Biochemist: How does an antibody grip a surface that mixes greasy rings with charges and exposed backbone? Burying the rings pays, but polar groups stripped of water need new partners.

The target is a DUF3892 domain-containing protein from the Bacteroidota/Chlorobiota group: MAEYRISGVWKNSDGVITAYAFHTVTGPNKLTRAQKKTKAEAIATVELKGNHTITWLWNYKTSRFELGEKVTVVGTGNNKYLRSNPDNQLTDNLGHLINFDWIAP

The starting antibody Fv is: VH: QVQLQQSAAELARPGASVKMSCKASGYNFIMYSMHWVKQRPGQGLEWIGYILALVDLIEYNQNFKDKTTLTADKSSSTAYMQLNSLTSEDSAVYYCARLNPQGALDYWGQGTLVTVSA VL: DIVLTQSPASLAVSLGQRATISCRASESVLKNGRIVLNWFQQTPGQPPKLLIYGASNLFSGVPARFSGSGSGTDFSLNIHPMEEDDTAMYFCQQAKRLPFTFGGGTKLEIK

Structure prediction before any mutation:
């Protein structure tokens, strides 16, 4: 039973998210450093019963992270993806998170 | 004007540890990964790893992951590299360098010389 | 790991002439539609300085006599006309994937 935050993403050339930056909650106001998880690893982590995952949103105006929205897995089989809002689109709606491709390859 | 100021040269005995610093100025330190590069005399450049201070995301060259520890202090805009269990093979100049959004190490520190001798 | 092979290892060029340095990558250095092959100059006692990024883009403040070209796996750095200040080591570097790797270097000097 673990609690996670997702702070950012990596994308391929088609704009599809391929990896996620995960943090484990270890105590009050304490998070681990980011760990890069592949899409498959991230889905497996979020799906595990008892786990809670929330987006961790960088606010450029305040220069602080803020708690975002609950993350769930949507779809079946090879069409699974992570979503933070129930909008029923097939695209991954975590695309608003920081894109790490060019700053943290 | 982007500047990376590295700490002074280190003289150490085999088996010891050293910790060097790279102080950044002229840009938003936490939003750019800081990379470390080794250069031994008469040899080429070898990439060690990086830290992105925004989320403490760290990646190591596998050749260095048991040798090095990367950390950062957001409040002082300073990246650190610690080298452990020093041997003569660790005698080198160590550079810090910033990765820009174009995928280039565009600004470099002046280097920290580490000399390991009995 | 992506291996970068530079040639020649050493090159002497007369003032005013053209110097050409080659870098061959063991695989394509294309990341998300962009070439991530960079060129650096290093004079003795100094850190490397970025000259060219993305195979052909001149970094700010670098003289126009430096140029880069290439695609796929074969890349070149050109210096024309050669000047005394260009005596240095030159390295190519890839940023497609970790670990980042460098070419073995080319020593360039005045003939």
């Amino acid at each position: 039973m673990a609690e996670y935050r997702i702070s950012g993403v990596w994308k391929n050339s088609d704009g599809v998210i391929t990896a996620y930056a995960f943090h484990t909650v270890t105590g009050p106001n304490k998070l681990t450093r980011a760990q890069k998880k592949t899409k498959a690893e991230a889905i497996a982590t979020v799906e595990l019963k008892g786990n809670h995952t929330i987006t961790w949103l960088w606010n450029y105006k305040t220069s602080r992270f803020e708690l975002g929205e609950k993350v769930t897995v949507v779809g079946t089989g090879n069409n699974k993806y992570l979503r933070s809002n129930p909008d029923n689109q097939l695209t991954d709606n975590l695309g608003h998170l920081i894109n790490f491709d060019w700053i943290a390859p | 004007q982007v500047q990376l100021q590295q700490s002074a040269a280190e003289l150490a005995r085999p088996g010891a540890s050293v910790k060097m610093s790279c102080k950044a100025s002229g840009y938003n330190f936490i939003m750019y990964s800081m990379h470390w590069v080794k250069q031994r005399p008469g040899q080429g450049l070898e990439w060690i790893g990086y830290i992105l201070a925004l989320v403490d995301l760290i990646e190591y060259n596998q050749n260095f992951k048991d040798k090095t520890t990367l950390t950062a202090d957001k409040s002082s805009s300073t990246a650190y590299m610690q080298l452990n269990s020093l041997t003569s093979e660790d005698s080198a100049v160590y550079y810090c360098a910033r990765l820009n959004p174009q995928g280039a190490l565009d600004y470099w520190g002046q280097g920290t010389l580490v000399t390991v001798s009995a | 790991d992506i291996v970068l092979t530079q040639s020649p290892a050493s090159l002497a060029v007369s003032l005013g002439q053209r110097a050409t340095i080659s870098c061959r990558a063991s695989e394509s250095v294309l990341k998300n539609g962009r070439i991530v092959l960079n060129w650096f100059q290093q004079t003795p006692g100094q850190p490397p300085k970025l000259l060219i990024y993305g195979a052909s883009n001149l970094f700010s403040g670098v003289p126009a006599r430096f140029s880069g070209s290439g695609s796929g796996t074969d890349f070149s750095l050109n210096i024309h006309p050669m000047e005394e200040d260009d005596t240095a080591m030159y390295f190519c570097q890839q940023a497609k994937r970790l670990p980042f790797t460098f070419g073995g270097g080319t020593k360039l000097e005045i003939k």

Structural biologist: The structures and binding effects here are computed and would need confirming by experiment. Binder residues carry HC or LC, for heavy or light chain; all others are the target's. Numbering runs sequentially along each chain.

Biochemist: Can a variant with HC Ile30 to Leu and HC Asn100 to Leu out-bind the starting design?

Structural biologist: No, it is predicted to fall short, so the start remains the parent sequence. HC Leu30 still rests on Trp58, and HC Leu100, like the asparagine, only grazes Trp102. The contacts don't explain the loss.

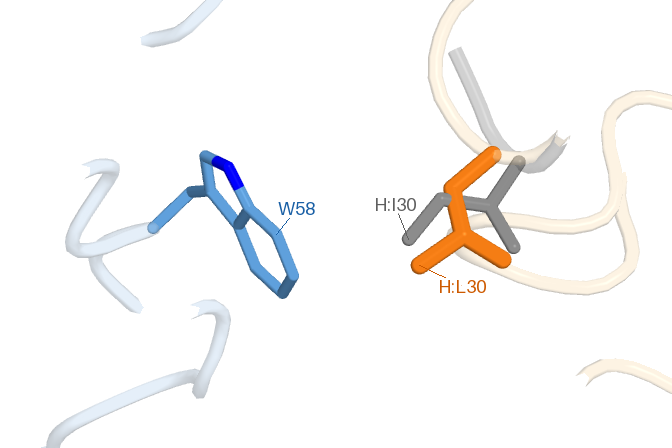
HC Ile30 to Leu beside Trp58, with the old side chain gray, the new one orange and the target blue. These views use one predicted model apiece and draw its polar contacts as dashes; only those that persist from model to model count as bonds in the text.

Biochemist: Compare HC Ser33 to Thr plus HC Pro101 to Arg with the parent sequence: which binds more tightly?

Structural biologist: The variant, by prediction, and both replacements carry forward. HC Thr33 keeps hydrogen bonding to the Ile103 backbone and adds packing against Ala104. HC Arg101 lies against Ile103, whereas the proline only brushes Trp102. Either could account for the gain.

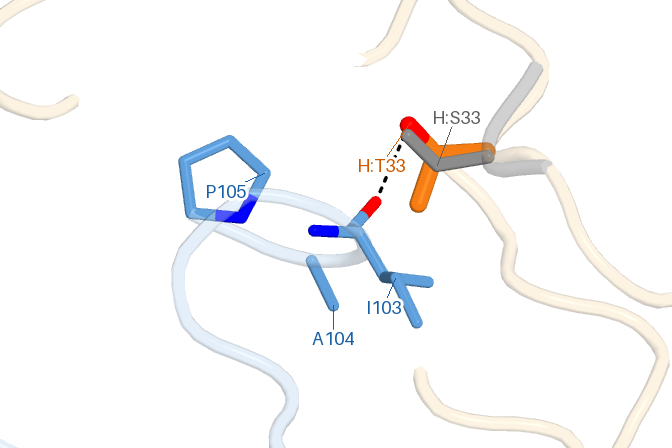
HC Ser33 to Thr, with target Ile103, Ala104 and Pro105.

Biochemist: Do HC Thr33 to Ser, HC Asp56 to Glu and HC Arg101 to Tyr hurt binding?

Structural biologist: No, predicted binding is essentially unchanged, and the parent sequence stays. HC Ser33 gives up Ala104, while HC Glu56 still meets Arg33 and HC Tyr101 still covers Ile103.

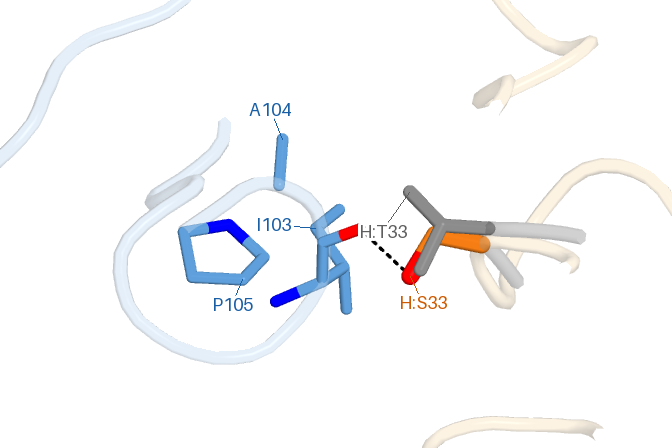
HC Thr33 to Ser, with target Ile103, Ala104 and Pro105.

Biochemist: Do HC Leu99 to Phe and LC Lys31 to Arg improve binding?

Structural biologist: Yes, computed binding goes up, and both are kept. HC Phe99 sits on Pro105, as the leucine does. LC Arg31 retains the lysine's hydrogen bond to the Asp101 backbone, adds a salt bridge to that residue and shifts its packing from Trp102 to Pro105. LC Asn32 also gains hydrogen bonds to Asp101 and the Lys11 backbone. Charge pairing plausibly helps, though so might a ring against proline.

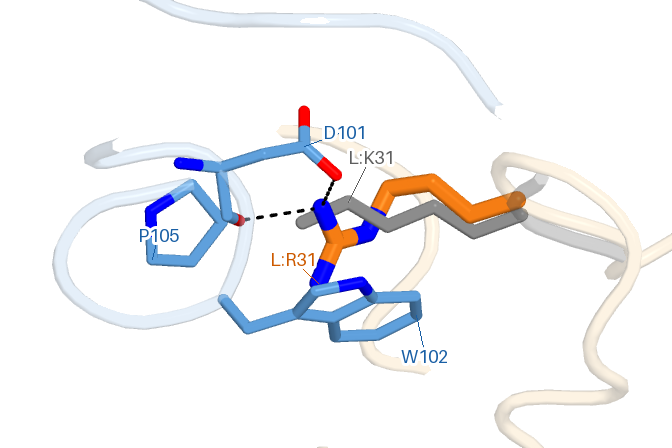
LC Lys31 to Arg, with target Asp101, Trp102 and Pro105.

Biochemist: Can HC Tyr50 to Asp with LC Arg34 to Gln beat this new parent sequence?

Structural biologist: No, it falls far short in the predictions. HC Tyr50 lies against Ala104 and Pro105 and hydrogen bonds to their backbone; the short aspartate makes no lasting contact. LC Gln34 engages Trp102 more than the arginine does, so I suspect the missing tyrosine.

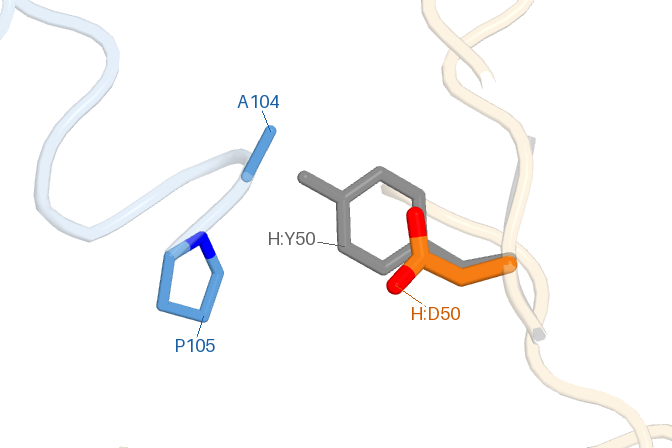
HC Tyr50 to Asp, with target Ala104 and Pro105.

Biochemist: Which binds more tightly, the parent sequence or a variant with HC Met31 to Phe, HC Leu52 to Phe and HC Arg101 to Tyr?

Structural biologist: The variant is predicted to, and it becomes the parent sequence. HC Phe31 settles against Trp58 and Tyr60, which the methionine only skims. HC Phe52 keeps Phe100 and Ile103 and also reaches Ala104, while HC Tyr101 stays on Ile103. Broader rings probably cover this nonpolar surface better, but no single replacement can take the credit.

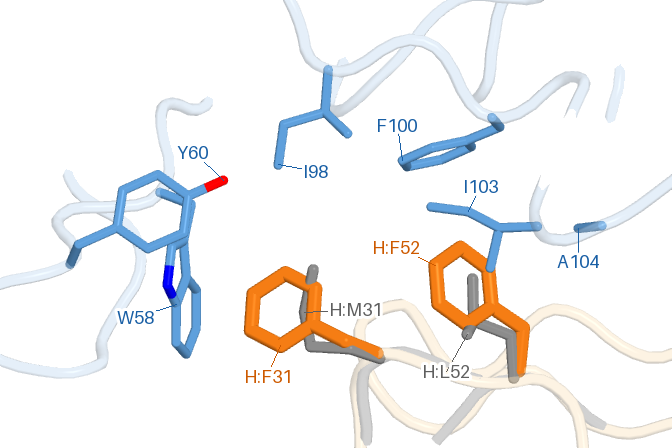
HC Leu52 to Phe and HC Met31 to Phe, with target Trp58, Tyr60, Phe100, Ile103 and Ala104.

Biochemist: Does binding suffer with HC Val55 to Ala, HC Tyr101 to Arg and LC Arg31 to Asp?

Structural biologist: Yes, modelled binding drops sharply. HC Ala55 keeps Phe100 and the backbone hydrogen bond with Ala34, but loses the valine's packing against His23, Ala34 and Phe65. LC Asp31 forfeits the salt bridge and may repel Asp101. HC Arg101 still meets Ile103, making the other two likelier causes.

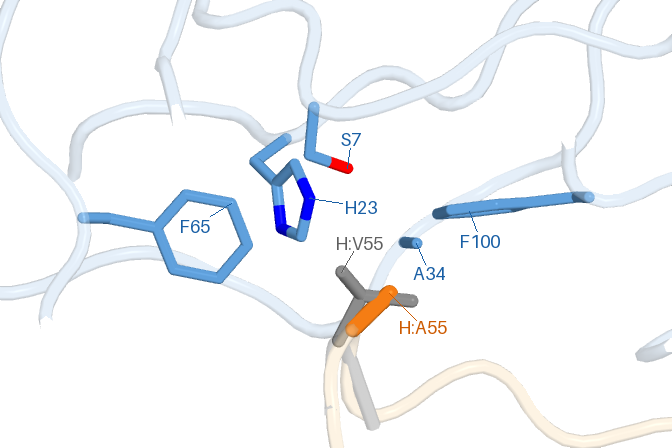
HC Val55 to Ala, with target His23, Ala34, Phe65 and Phe100.

Biochemist: Is binding better with HC Leu54 to Tyr, HC Asn100 to Leu and LC Asn32 to Gln?

Structural biologist: No, it is predicted to be far worse. HC Tyr54 extends beyond Trp58 and Phe65 to Ile98 and Phe100, and LC Gln32 adds hydrogen bonds to the Lys11 and Ser13 backbone. Contact with Trp102 disappears at HC Leu100 and LC Gln32, and LC Arg31 leaves Pro105. That mixed picture doesn't explain so large a drop.

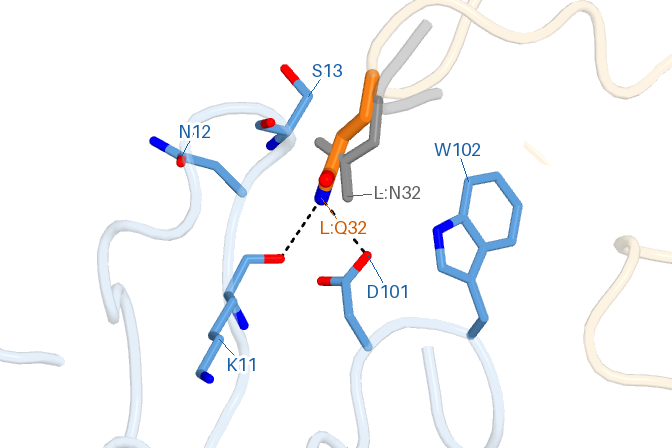
LC Asn32 to Gln, with target Lys11, Asn12, Ser13, Asp101 and Trp102.

Biochemist: Can HC Glu59 to Pro, HC Tyr101 to Arg and LC Asn32 to Gly together outdo the parent sequence?

Structural biologist: No, the prediction is a tie, so nothing is adopted. HC Pro59 loses only a glancing contact with Lys36, and HC Arg101 holds Ile103. LC Gly32 surrenders the Asp101 hydrogen bond and the packing against Asn12, Ser13 and Trp102. LC Arg31 picks up Trp102, perhaps compensating.

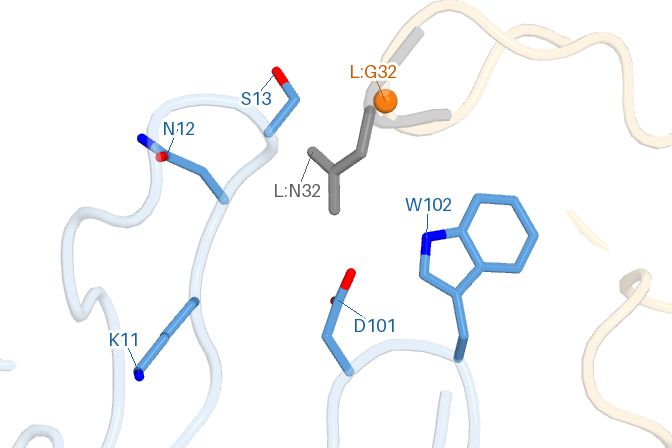
LC Asn32 to Gly, with target Asn12, Ser13, Asp101 and Trp102.

Biochemist: Set HC Phe31 to Ile, LC Arg31 to His and LC Leu98 to Tyr against the parent sequence. Which holds tighter?

Structural biologist: The parent sequence is expected to. HC Ile31 hardly reaches Trp58 and Tyr60, and LC His31 hydrogen bonds to Asp101 without a salt bridge. LC Tyr98 gains a hydrogen bond to the Pro105 backbone, but HC Tyr50 loses its bonds to Ala104 and Pro105. The tyrosines may compete.

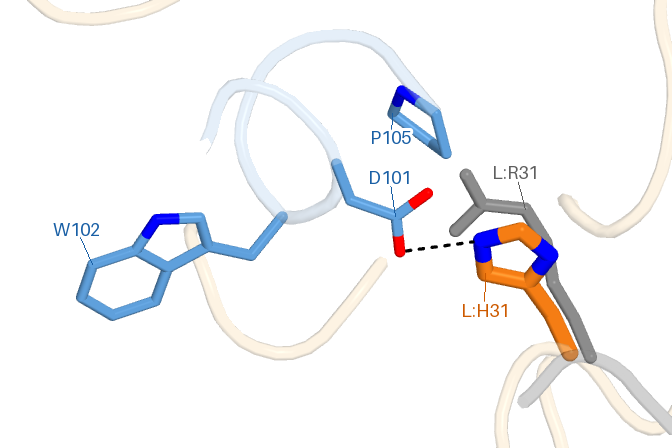
LC Arg31 to His, with target Asp101, Trp102 and Pro105.

Biochemist: Do HC Phe52 to Trp and LC Leu98 to Ile weaken binding?

Structural biologist: Yes, severely, according to the predictions. HC Trp52 keeps the phenylalanine's partners, but LC Ile98 scarcely meets Pro105, and HC Tyr50 stops packing there too. The larger ring or the altered branching may disturb the fit around the target's tail.

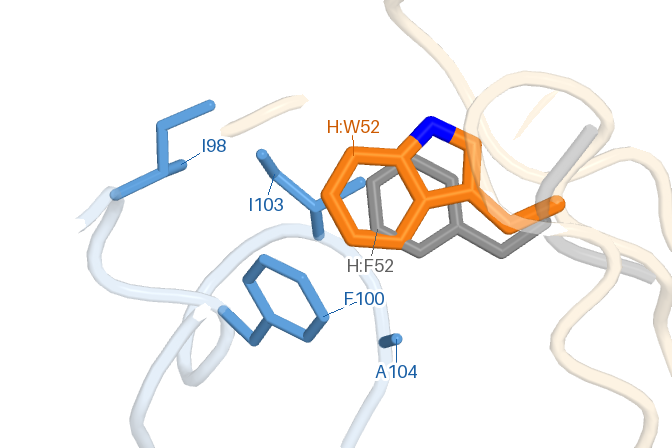
HC Phe52 to Trp, with target Ile98, Phe100, Ile103 and Ala104.

Biochemist: Do HC Thr33 to Asp, HC Leu54 to Ser and HC Asp56 to Pro strengthen binding?

Structural biologist: No, computed binding is much worse, and the variant cannot be placed reliably on the target. Judging from the old contacts, serine may uncover Trp58 and Phe65, aspartate may bury a charge against Ile103 and Ala104, and proline may distort the loop beside Arg33.

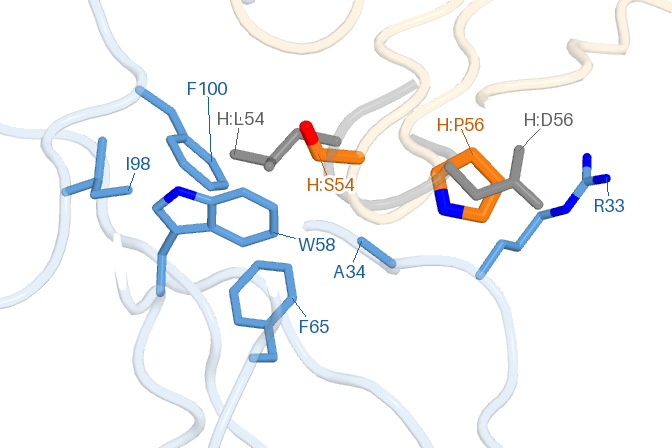
HC Leu54 to Ser and HC Asp56 to Pro, overlaid on the parent pose, with target Arg33, Trp58 and Phe65.

Biochemist: Can a variant with HC Tyr101 to Phe and LC Asn32 to Arg out-bind the parent sequence?

Structural biologist: No, they are predicted to tie, and the parent sequence stands. HC Phe101 covers Ile103 without the hydroxyl. LC Arg32 trades the hydrogen bond to Asp101 for a salt bridge and loses Ser13. With LC Arg31 already pairing there, another charge may add little.

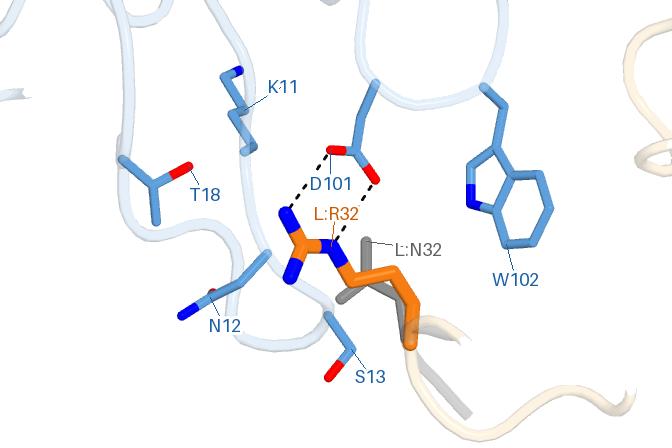
LC Asn32 to Arg, with target Asn12, Ser13, Asp101 and Trp102.

Biochemist: Which is tighter, the parent sequence or a variant with HC Thr33 to Phe, HC Tyr50 to Glu and HC Val55 to Thr?

Structural biologist: The parent sequence, by a wide computed margin. No trustworthy arrangement emerges, so the new contacts are unknown. Phenylalanine may crowd Ile103, glutamate lacks the ring that covers Ala104 and Pro105, and threonine would bring a hydroxyl near nonpolar Phe65 and Phe100.

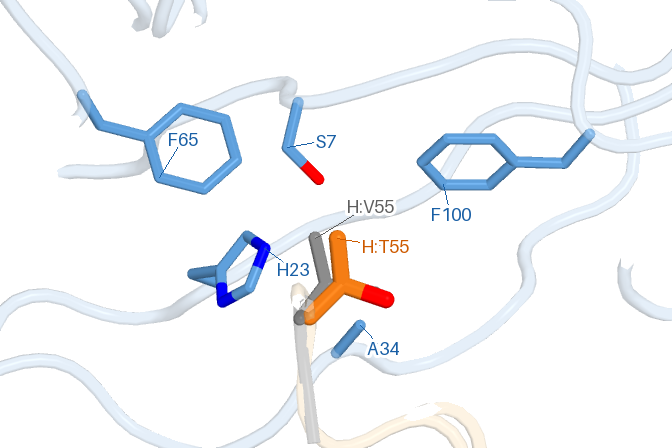
HC Val55 to Thr, overlaid on the parent pose, with target His23, Ala34, Phe65 and Phe100.

Biochemist: Do HC Ile58 to Gln and LC Arg31 to Tyr hurt?

Structural biologist: Yes, predicted binding weakens. HC Gln58 swaps packing against Arg33 for a hydrogen bond. LC Tyr31 hydrogen bonds to Asp101 but loses the salt bridge and the Pro105 contact, again suggesting that charge matters there.

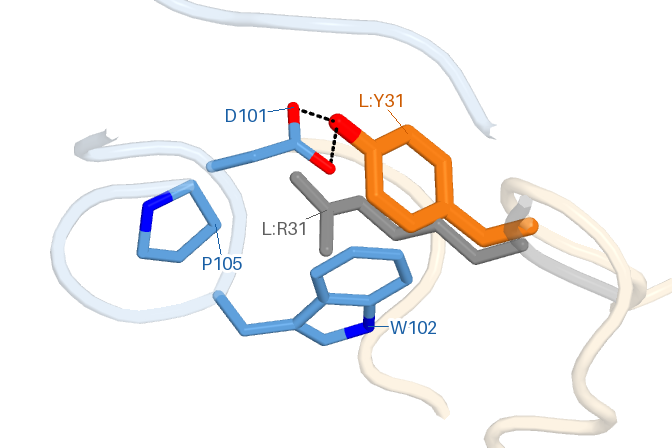
LC Arg31 to Tyr, with target Asp101, Trp102 and Pro105.

Biochemist: Does binding improve with HC Leu57 to Phe, HC Phe99 to Tyr and LC Arg31 to Lys?

Structural biologist: No, modelled binding stays about the same, and none is kept. HC Phe57 adds Lys36 to Trp10 and Ala34, and HC Tyr99 adds Ile103 to Pro105. LC Lys31 stays positive but only grazes Asp101 and Pro105. Gains and losses may cancel.

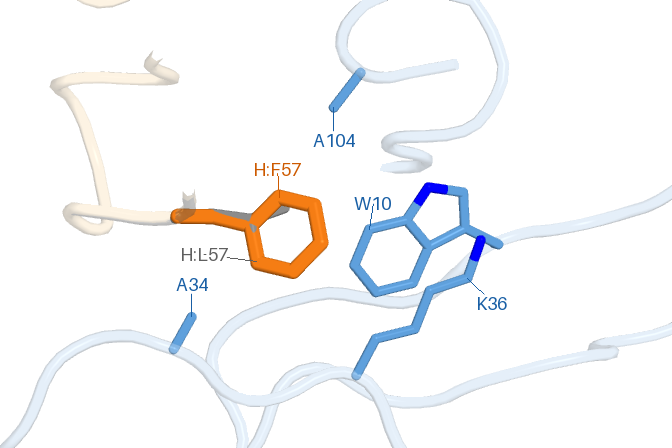
HC Leu57 to Phe, with target Trp10, Ala34 and Lys36.

Biochemist: Which design is best overall?

Structural biologist: The one combining HC Met31 to Phe, HC Ser33 to Thr, HC Leu52 to Phe, HC Leu99 to Phe, HC Pro101 to Tyr and LC Lys31 to Arg. Its interface is confidently modelled, and it is predicted to bind far better than the start.

Its sequence is: VH: QVQLQQSAAELARPGASVKMSCKASGYNFIFYTMHWVKQRPGQGLEWIGYIFALVDLIEYNQNFKDKTTLTADKSSSTAYMQLNSLTSEDSAVYYCARFNYQGALDYWGQGTLVTVSA VL: DIVLTQSPASLAVSLGQRATISCRASESVLRNGRIVLNWFQQTPGQPPKLLIYGASNLFSGVPARFSGSGSGTDFSLNIHPMEEDDTAMYFCQQAKRLPFTFGGGTKLEIK

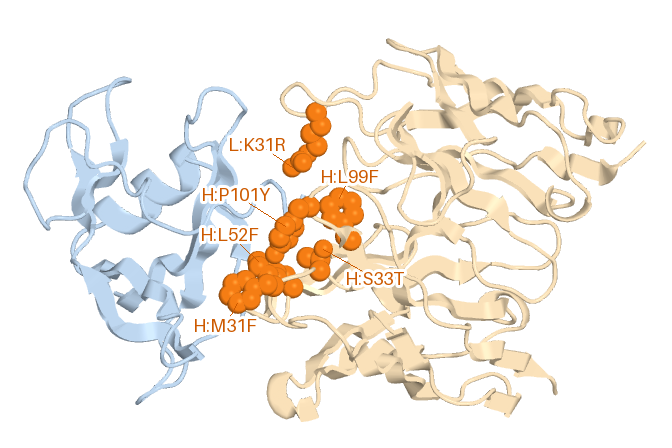
The final complex, target pale blue and binder pale orange, with side chains that differ from the start as orange spheres.

Biochemist: So what does this target want from a binder?

Structural biologist: The predictions favor enclosing its tail, Phe100 to Pro105. HC Thr33 and HC Tyr50 hydrogen bond to the backbone, while HC Phe52, HC Phe99 and LC Leu98 supply nonpolar packing. They also favor a ring at HC 31 against Trp58 and Tyr60, aliphatic side chains at HC 54 and HC 55 against Phe65, and a positive charge at LC 31 near Asp101. HC 101 accepts arginine or an aromatic ring.

Because the replacements come in groups, individual preferences are inferences. Still, the predictions argue against acids at HC 33, HC 50 or LC 31, small or polar substitutes at HC 54 and HC 55, tryptophan at HC 52, and changes that pull HC Tyr50 off Pro105.